The target is EIIAB-Man from an uncultured Clostridium species, a component of a mannose-type phosphotransferase system for sugar uptake. The sequence used here may cover just one domain of it.

Target sequence: MVSIIIATHGKLAEGLLDSLEFITGMKDNIRTLSLERSMDVTEYGRILSDTVKEMDDLSGVIVFTDLFLASPYNQAVLGYRNIGKDDKYYVVSGVNLPMLIEAVNLRAMGKDISEIVAEAVENGKEGIHNFMGEYGQSLSVS

The binder is a nanobody (VHH), with this starting sequence: QVQLQESGGGLVQAGGSLRLSCAASGNTFGFIPMGWYRQAPGKEREFVAAISWLGSTKYADSVKGRFTISRDNAKNTVYLQMNSLKPEDTAVYYCASIDGEYWGQGTQVTVSS

Backbone model:
């Protein structure tokens, strides 16, 4: 089973997992790692790398992070260089519920990790709508 | 408690088409993938197709290009459009949640040559 880690500033990771379980019933092989205000970022990175190694059962690991180029993302990328290079470790920024819903759905369908990541990223983007922007744009083309 | 009910099976000539439906009712269990499986007499049940809640699909090689899975989340319904049917497609077709926890009663599809 592909492993999922949600790594964010503060309790966002816990909130995302709570909502994901509420709406899908899926929580297996998903962990959260919150960067707390008092944490040393290097220690956070070490804990994250240890969590990746603990969870990896040869199916691979996806680390979903909150902000591109912020500490959780950067530490996950640094951990890749230490864990070794293969096609079974992925880091994704900008995590949201549509992204996580698709990830657990496709994992349950037995999709391979590269497909899960590609579709999760796409559905994370497609799940974001600005009603007034889209409605007004539709009217202007008529 | 989720209940699944298939419909749309029947007898069809080779080369024909059928559309199966699977309606889900009961307790809301979430935003999960659904699928179709089939079992021919004397054979093991086999995977046919699956669809994520958001619409991503997966197909068995034996049906790829001929079968199309879809879903209407507002109606809690999953469909299987079966085209270019062959005698080898003859089986009982089951709707199920991909985790295997919920199964329908099955609907017979018979393809005559």
């Amino acid at each position: 089973m592909v492993s999922i880690i949600i790594a964010t500033h503060g309790k966002l990771a816990e909130g995302l997992l709570d909502s994901l379980e509420f709406i899908t019933g899926m929580k297996d092989n998903i962990r959260t790692l919150s960067l707390e205000r008092s944490m040393d970022v290097t220690e956070y990175g070490r804990i994250l790398s240890d969590t990746v190694k603990e969870m990896d059962d040869l199916s691979g690991v996806i680390v979903f992070t909150d902000l591109f180029l912020a500490s959780p993302y950067n530490q996950a990328v640094l951990g890749y260089r230490n864990i070794g290079k293969d096609d079974k470790y992925y880091v994704v920024s900008g995590v949201n519920l549509p992204m996580l819903i698709e990830a657990v759905n496709l994992r349950a369908m037995g999709k391979d990790i590269s497909e899960i990541v590609a579709e999760a990223v796409e559905n994370g983007k497609e799940g974001i709508h600005n009603f007034m922007g889209e409605y007004g744009q539709s009217l202007s083309v008529s | 408690q989720v209940q699944l009910q298939e419909s749309g099976g029947g007898l069809v000539q080779a080369g024909g088409s059928l559309r199966l439906s699977c309606a889900a009712s009961g307790n809301t269990f979430g935003f999960i993938p659904m699928g179709w499986y089939r079992q021919a007499p004397g054979k093991e049940r086999e995977f046919v197709a699956a669809i994520s809640w958001l619409g991503s699909t997966k197909y068995a090689d034996s049906v790829k290009g001929r079968f199309t899975i879809s879903r209407d989340n507002a109606k809690n319904t999953v469909y299987l459009q079966m085209n270019s049917l062959k005698p080898e497609d003859t089986a009982v077709y089951y709707c199920a949640s991909i985790d295997g926890e919920y199964w329908g009663q099955g609907t017979q599809v018979t393809v005559s040559s």

The site is largely helical. One side offers the target's Ile23, Thr24 and Met26, where a helix runs into a loop. The other includes a helix carrying Glu102, Asn105 and Met109, the loop residue Lys111 beyond it, and Asn123 nearby. The starting nanobody meets this surface mainly through its CDR1 and CDR2 loops. Residues are numbered sequentially along each chain, without an antibody numbering scheme.

All structures and binding outcomes described here are computed, and none is measured. Each mutant is built from, and compared with, the working design, meaning the best one up to that point.

## Mutant 1: F29Y/L54F

The binder's Phe29, in CDR1, has no lasting contact with the target, while Leu54, in CDR2, rests against the target's Glu102 and Asn123. With tyrosine at 29 and phenylalanine at 54, predicted binding is stronger, and both mutations enter the working design.

Tyr29 still makes no steady contact. Phe54 keeps the leucine's partners and also reaches the target's Ile101, and the binder's Ser56 gains a hydrogen bond to target Glu119. The larger ring may cover more nonpolar surface, though this pair alone cannot show which mutation helps.

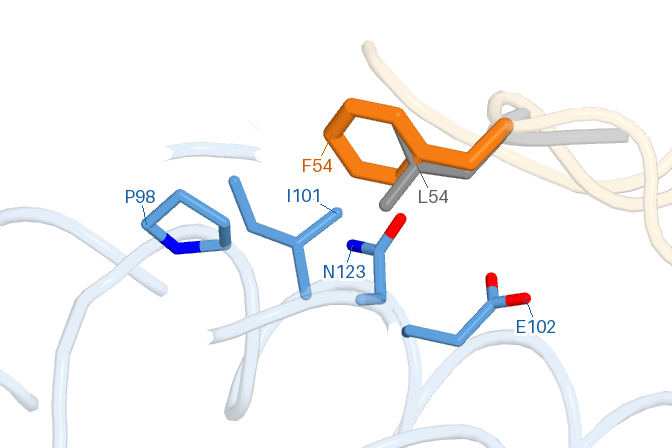
L54F beside target Pro98, Ile101, Glu102 and Asn123, with the old side chain in gray, the new one in orange and target residues in blue. Each close-up shows one of several predicted models, with close polar atoms joined by dashes; the text goes by what most predictions agree on, which may be fewer bonds.

## Mutant 2: I32H/S52E

Ile32 in CDR1 lies against the target's Met26. Ser52 in CDR2 hydrogen-bonds to target Glu102 and touches Asn105. When they become histidine and glutamate, the modelled interaction gets much weaker, and the pair is dropped.

The mutant cannot be placed reliably on the target. A glutamate could repel Glu102, and histidine may suit methionine less well than isoleucine does, but the two effects cannot be separated.

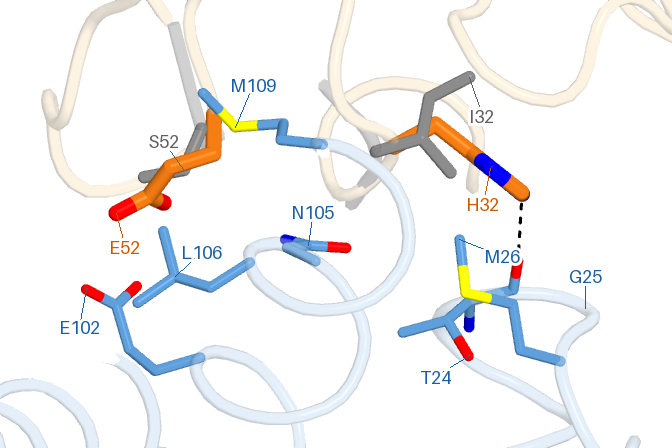
I32H and S52E, with target residues including Met26, Glu102 and Asn105.

## Mutant 3: E101D

The binder's Glu101, in CDR3, makes no consistent contact with the target. Shortening it to aspartate leaves predicted binding about the same, so the working design keeps glutamate.

Aspartate finds no partner either. Preserving the charge at a position outside the interface probably changes little that the target can sense.

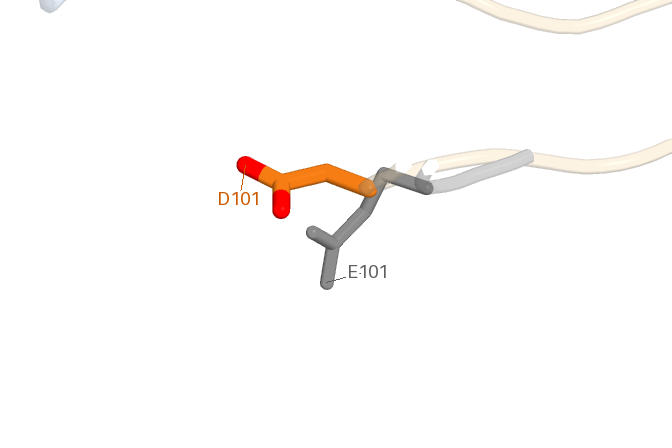
E101D in the binder, with no target residue near enough to be drawn.

## Mutant 4: P33Y/W53L

Pro33 in CDR1 sits against the target's Asn105 and Met109, and Trp53 in CDR2 uses its backbone to hydrogen-bond with that same asparagine. Predicted binding is far weaker with tyrosine and leucine in their places, and neither is kept.

No dependable bound structure emerges. Tyrosine may be too bulky for the proline's space, or losing tryptophan may unsettle CDR2, and both could contribute.

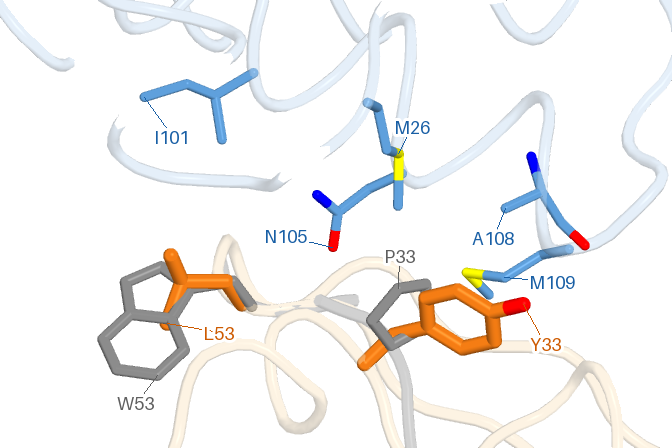
P33Y/W53L overlaid on the working design's pose, near target Met26, Ile101, Asn105 and Met109.

## Mutant 5: A50G

Ala50 in CDR2 touches the target's Met109, and glycine removes its methyl group. The modelled interaction is essentially unchanged, and alanine stays.

Gly50 only grazes Met109, while the binder's Ser56 trades its hydrogen bond to target Glu102 for one to Lys111. The methyl contact seems to be worth little, or the rearrangement makes up for it.

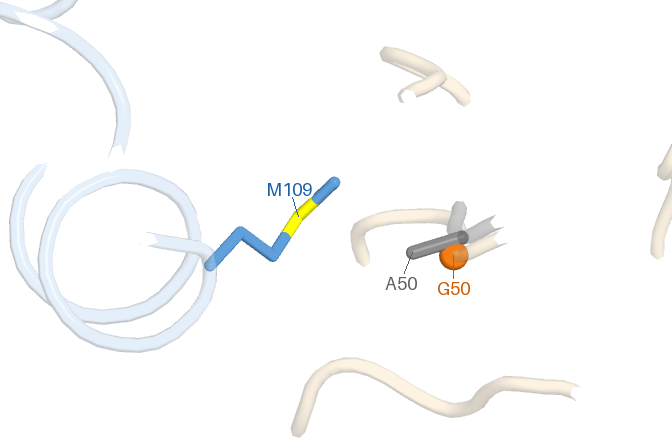
A50G next to the target's Met109.

## Mutant 6: F31I

Phe31 in CDR1 lies against the target's Ile23 and Ile101, with a hydrogen bond from its backbone to target Asn105. Isoleucine here makes predicted binding weaker, so phenylalanine remains.

Ile31 keeps all of those contacts and adds a backbone-to-backbone hydrogen bond with Ile23. The binder's Ser56 again switches from target Glu102 to Lys111. These contacts do not explain the loss, although a broad ring may fill the space between the target's isoleucines better than a branched chain.

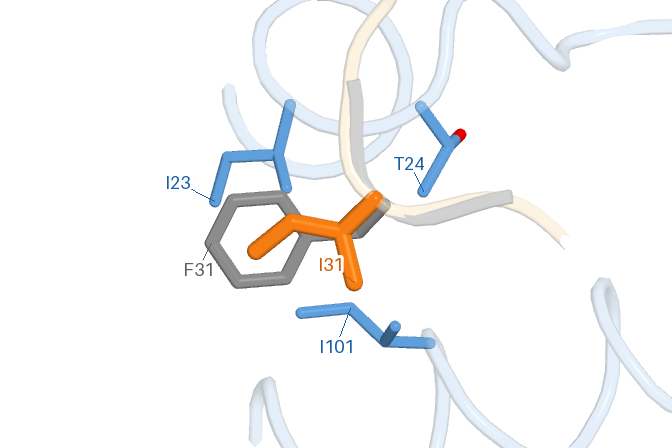
F31I among target Ile23, Thr24 and Ile101.

## Mutant 7: P33I/F54V

The binder's Pro33 contacts target Asn105 and Met109, and its Phe54 covers target Ile101, Glu102 and Asn123. Both become branched aliphatic residues, isoleucine and valine. The modelled interaction gets far weaker, leaving the working design as it is.

The predicted arrangement is too uncertain to read contacts from. Isoleucine might distort CDR1 and valine might fall short of the surface the ring reaches, but the blame cannot be divided.

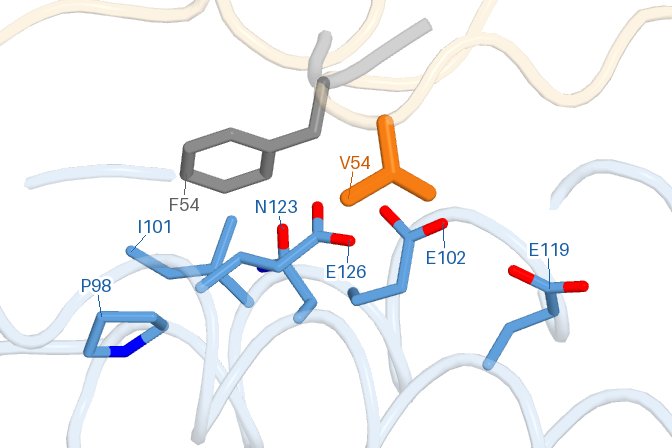
F54V, with target residues including Ile101, Glu102 and Asn123.

## Mutant 8: F31T/I32N

Two hydrophobic CDR1 residues turn polar: Phe31, which meets the target's Ile23 and Ile101, and Ile32, which meets its Met26. Predicted binding is weaker, and the mutant is set aside.

Thr31 retains the contact with Ile23 and the backbone hydrogen bond to target Asn105, but no longer reaches Ile101. Asn32 leaves Met26 for target Thr24, touching it and hydrogen-bonding to its backbone. The new polar bond apparently fails to repay the hydrophobic contact lost across the pair.

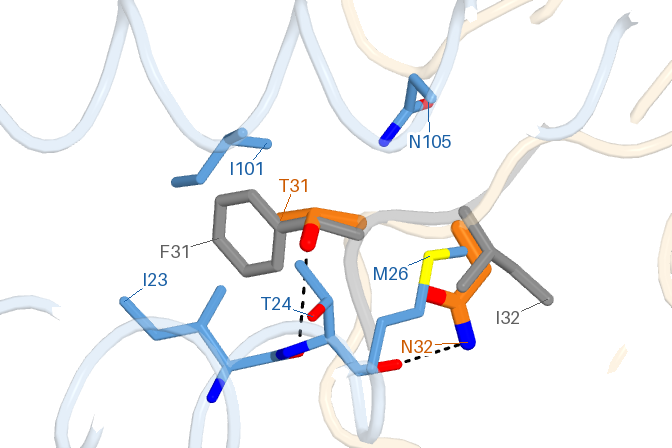
F31T/I32N facing target Ile23, Thr24, Met26, Ile101 and Asn105.

## Mutant 9: P33L

This time the binder's Pro33, next to target Asn105 and Met109, changes alone. With leucine, the modelled interaction gets much weaker, and proline is retained.

The nanobody has no well-defined placement, and the damage now traces to position 33 itself. Hydrophobic character is evidently not enough. Proline's compact shape, or the restraint its ring puts on the backbone, is probably needed.

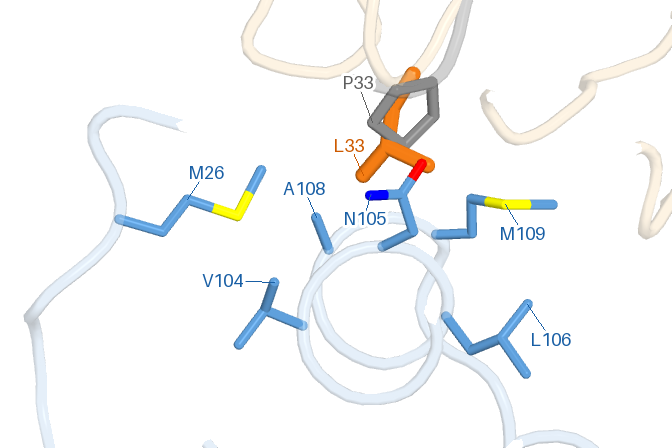
P33L superimposed on the working design's pose, with target residues including Met26, Asn105 and Met109.

## Mutant 10: T57I

Thr57 in CDR2 hydrogen-bonds through its backbone to the target's Lys111. Replacing it with isoleucine gives weaker predicted binding, so threonine stays.

The backbone bond survives, but the binder's Phe31 loses touch with target Ile101. Nothing in the contacts at 57 accounts for the result, and a small shift in how the nanobody sits is one possibility.

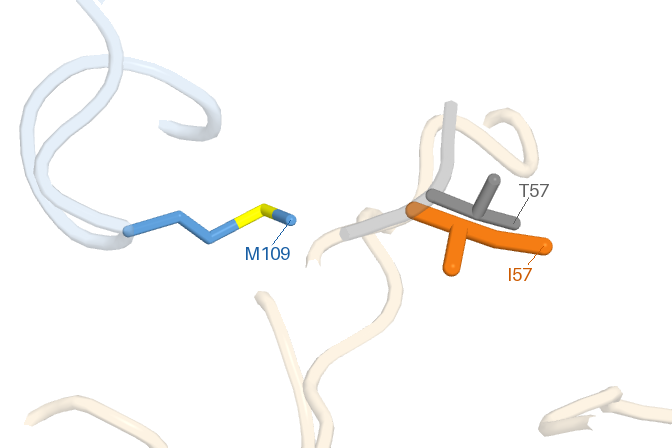
T57I near the target's Met109.

## Mutant 11: I98P

The binder's Ile98, in CDR3, leans on the target's Ala108 and Met109. With proline there, the modelled interaction gets stronger, and I98P joins the working design.

The new proline keeps Met109 and gives up Ala108. In CDR2, Lys58 gains a hydrogen bond to the backbone of target Gly110, and Ser56 moves from target Glu102 to Lys111. A compact, rigid residue may let CDR2 settle closer to that target loop. The Ser56 switch is unlikely to be the whole reason, since it also accompanies A50G and F31I.

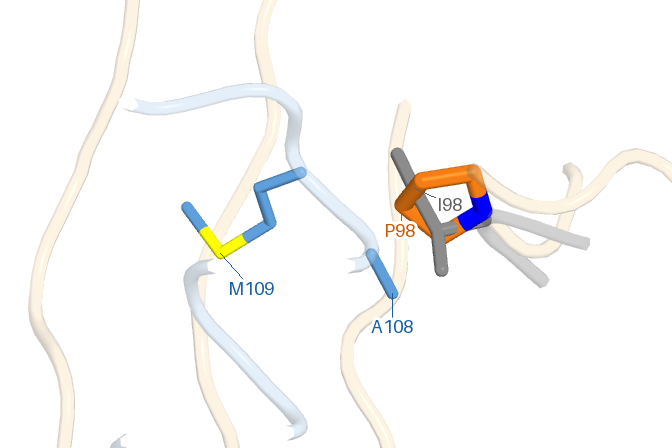
I98P beside target Ala108 and Met109.

## Mutant 12: G30L

Gly30 in CDR1 has no side chain and only brushes the target's Ile23 and Thr24. Predicted binding is stronger with leucine, and G30L is carried forward.

Leu30 rests against Thr24. Threonine has a methyl group as well as a hydroxyl, so it can partner a nonpolar side chain, and leucine plausibly buries surface that glycine leaves open.

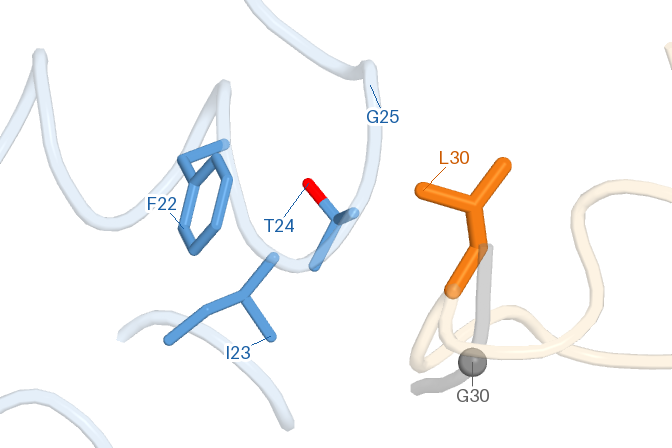
G30L alongside target Phe22, Ile23, Thr24 and Gly25.

## Mutant 13: S52N

The binder's Ser52, hydrogen-bonded to target Glu102 and touching Asn105, becomes asparagine. The modelled interaction gets far weaker, and the mutation is discarded.

There is no trustworthy bound structure to inspect. Asparagine can form hydrogen bonds and is uncharged, so size or geometry is the likelier problem. A tight space here would also fit the earlier result for the pair containing S52E.

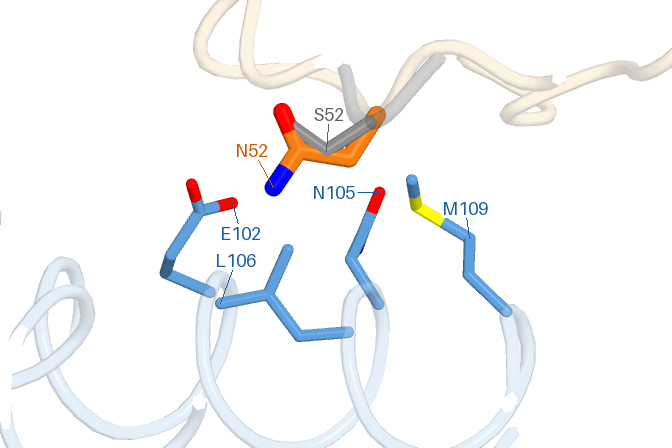
S52N placed on the working design's pose, by target Glu102, Asn105, Leu106 and Met109.

## Mutant 14: F54L

Phe54 in CDR2 spans the target's Ile101, Glu102 and Asn123, and this mutation restores the original leucine. Predicted binding is much weaker, so phenylalanine stays.

Leu54 holds Glu102 and Asn123 but misses Ile101. The binder's Leu30 also comes off target Thr24, and its Ser56 returns from target Lys111 to Glu102. Because the binder's Tyr29 is still present, this mutant isolates the value of Phe54, whose reach to Ile101 may help seat the whole interface.

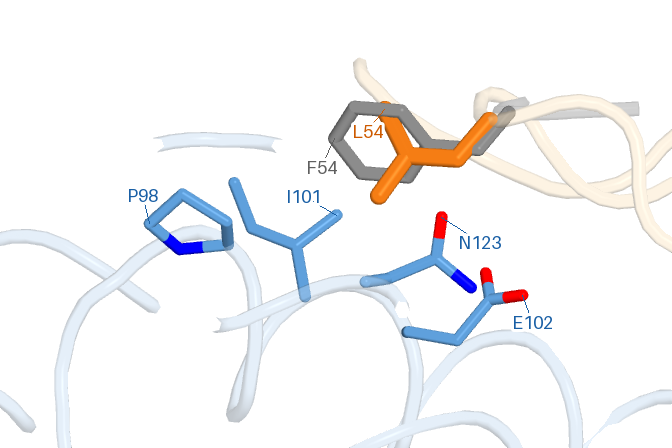
F54L against target Pro98, Ile101, Glu102 and Asn123.

## Mutant 15: P33N

In the current working design, Pro33 touches the target's Met26 as well as Asn105 and Met109. Asparagine in its place makes the modelled interaction far weaker and is not adopted.

The complex cannot be modelled with confidence. Since polar asparagine and nonpolar leucine both fare badly, the likely common cause is the loss of proline's particular shape and stiffness.

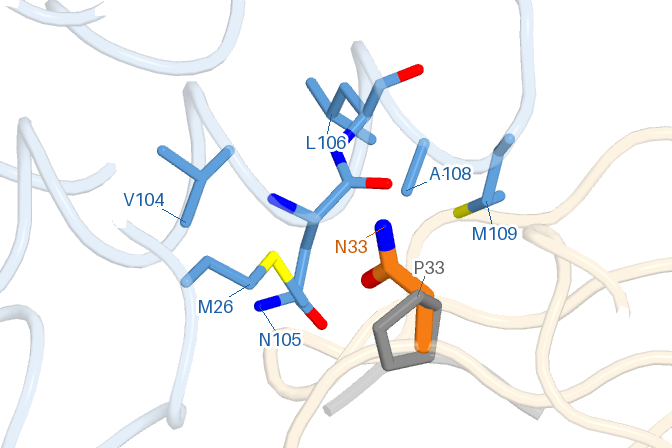
P33N overlaid on the working design's pose, with target residues including Met26, Asn105 and Met109.

## Mutant 16: S52A

Alanine removes the hydroxyl from the binder's Ser52, which bonds to target Glu102 while the residue lies against Asn105. Predicted binding is weaker, and serine is kept.

Ala52 still touches Asn105, but the hydrogen bond is gone. The binder's Phe54 also loses contact with Glu102, and its Lys58 with target Lys111. The penalty is smaller than for asparagine, suggesting that the hydroxyl is useful and that extra bulk costs more than its absence.

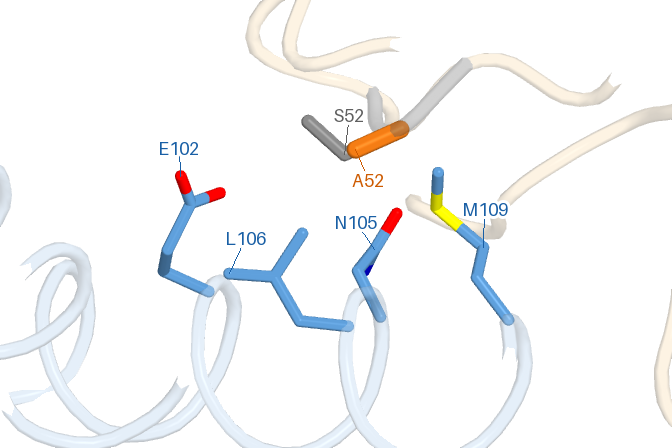
S52A with target Glu102, Asn105, Leu106 and Met109.

## Mutant 17: P98F

The binder's Pro98, in CDR3, contacts the target's Met109. When it becomes phenylalanine, the modelled interaction gets much weaker, and proline remains.

Phe98 reaches both Ala108 and Met109 on the target, and the binder's Phe54 picks up the target's own Pro98. In CDR1, however, Leu30 leaves target Thr24 and Phe31 loses its backbone-to-backbone hydrogen bond with target Ile23. The binder's Ser56 swings from target Lys111 back to Glu102. The large ring may tilt the nanobody, gaining local contact at the expense of the wider fit.

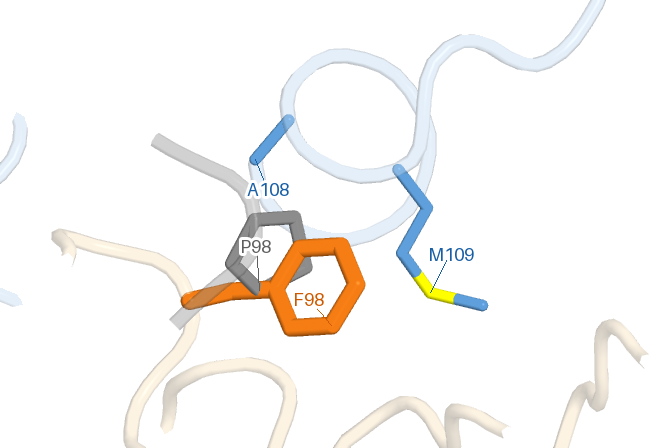
P98F in the binder, next to target Ala108 and Met109.

## The final design

The best design carries F29Y/G30L/L54F/I98P. Its predicted binding is far stronger than that of the starting nanobody, and its interface is modelled with confidence.

Final sequence: QVQLQESGGGLVQAGGSLRLSCAASGNTYLFIPMGWYRQAPGKEREFVAAISWFGSTKYADSVKGRFTISRDNAKNTVYLQMNSLKPEDTAVYYCASPDGEYWGQGTQVTVSS

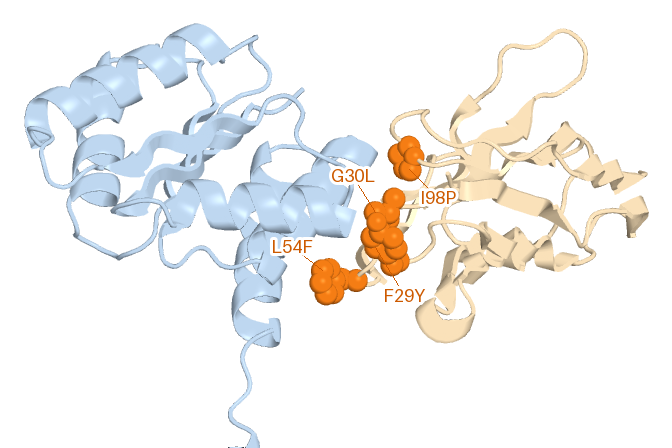
The whole final complex, with the target in pale blue, the binder in pale orange and the side chains that differ from the start as orange spheres.

## What this target wants from a binder

In CDR1, the predictions favor a nonpolar run: Leu30 on target Thr24, aromatic Phe31 against target Ile23 and Ile101, and Ile32 on target Thr24 and Met26, although Ile32 is never varied alone. Position 33 calls for proline, fitted against target Met26, Asn105 and Met109.

In CDR2, they favor a small hydrogen-bonding serine at 52 for target Glu102, and phenylalanine at 54 to reach target Ile101. The binder's Ser56, Thr57 and Lys58 form a polar edge that bonds to target Lys111, Glu119 and the backbone of Met109 and Gly110. In CDR3, compact proline is preferred at 98, beside target Met109. Small changes at binder positions 50 and 101 make little difference, and Tyr29 has no demonstrated role.

The predictions argue against replacing the binder's Pro33, enlarging Ser52 or removing its hydroxyl, trading the rings at 31 and 54 for smaller side chains, putting isoleucine at 57, and placing a bulky aromatic residue at 98.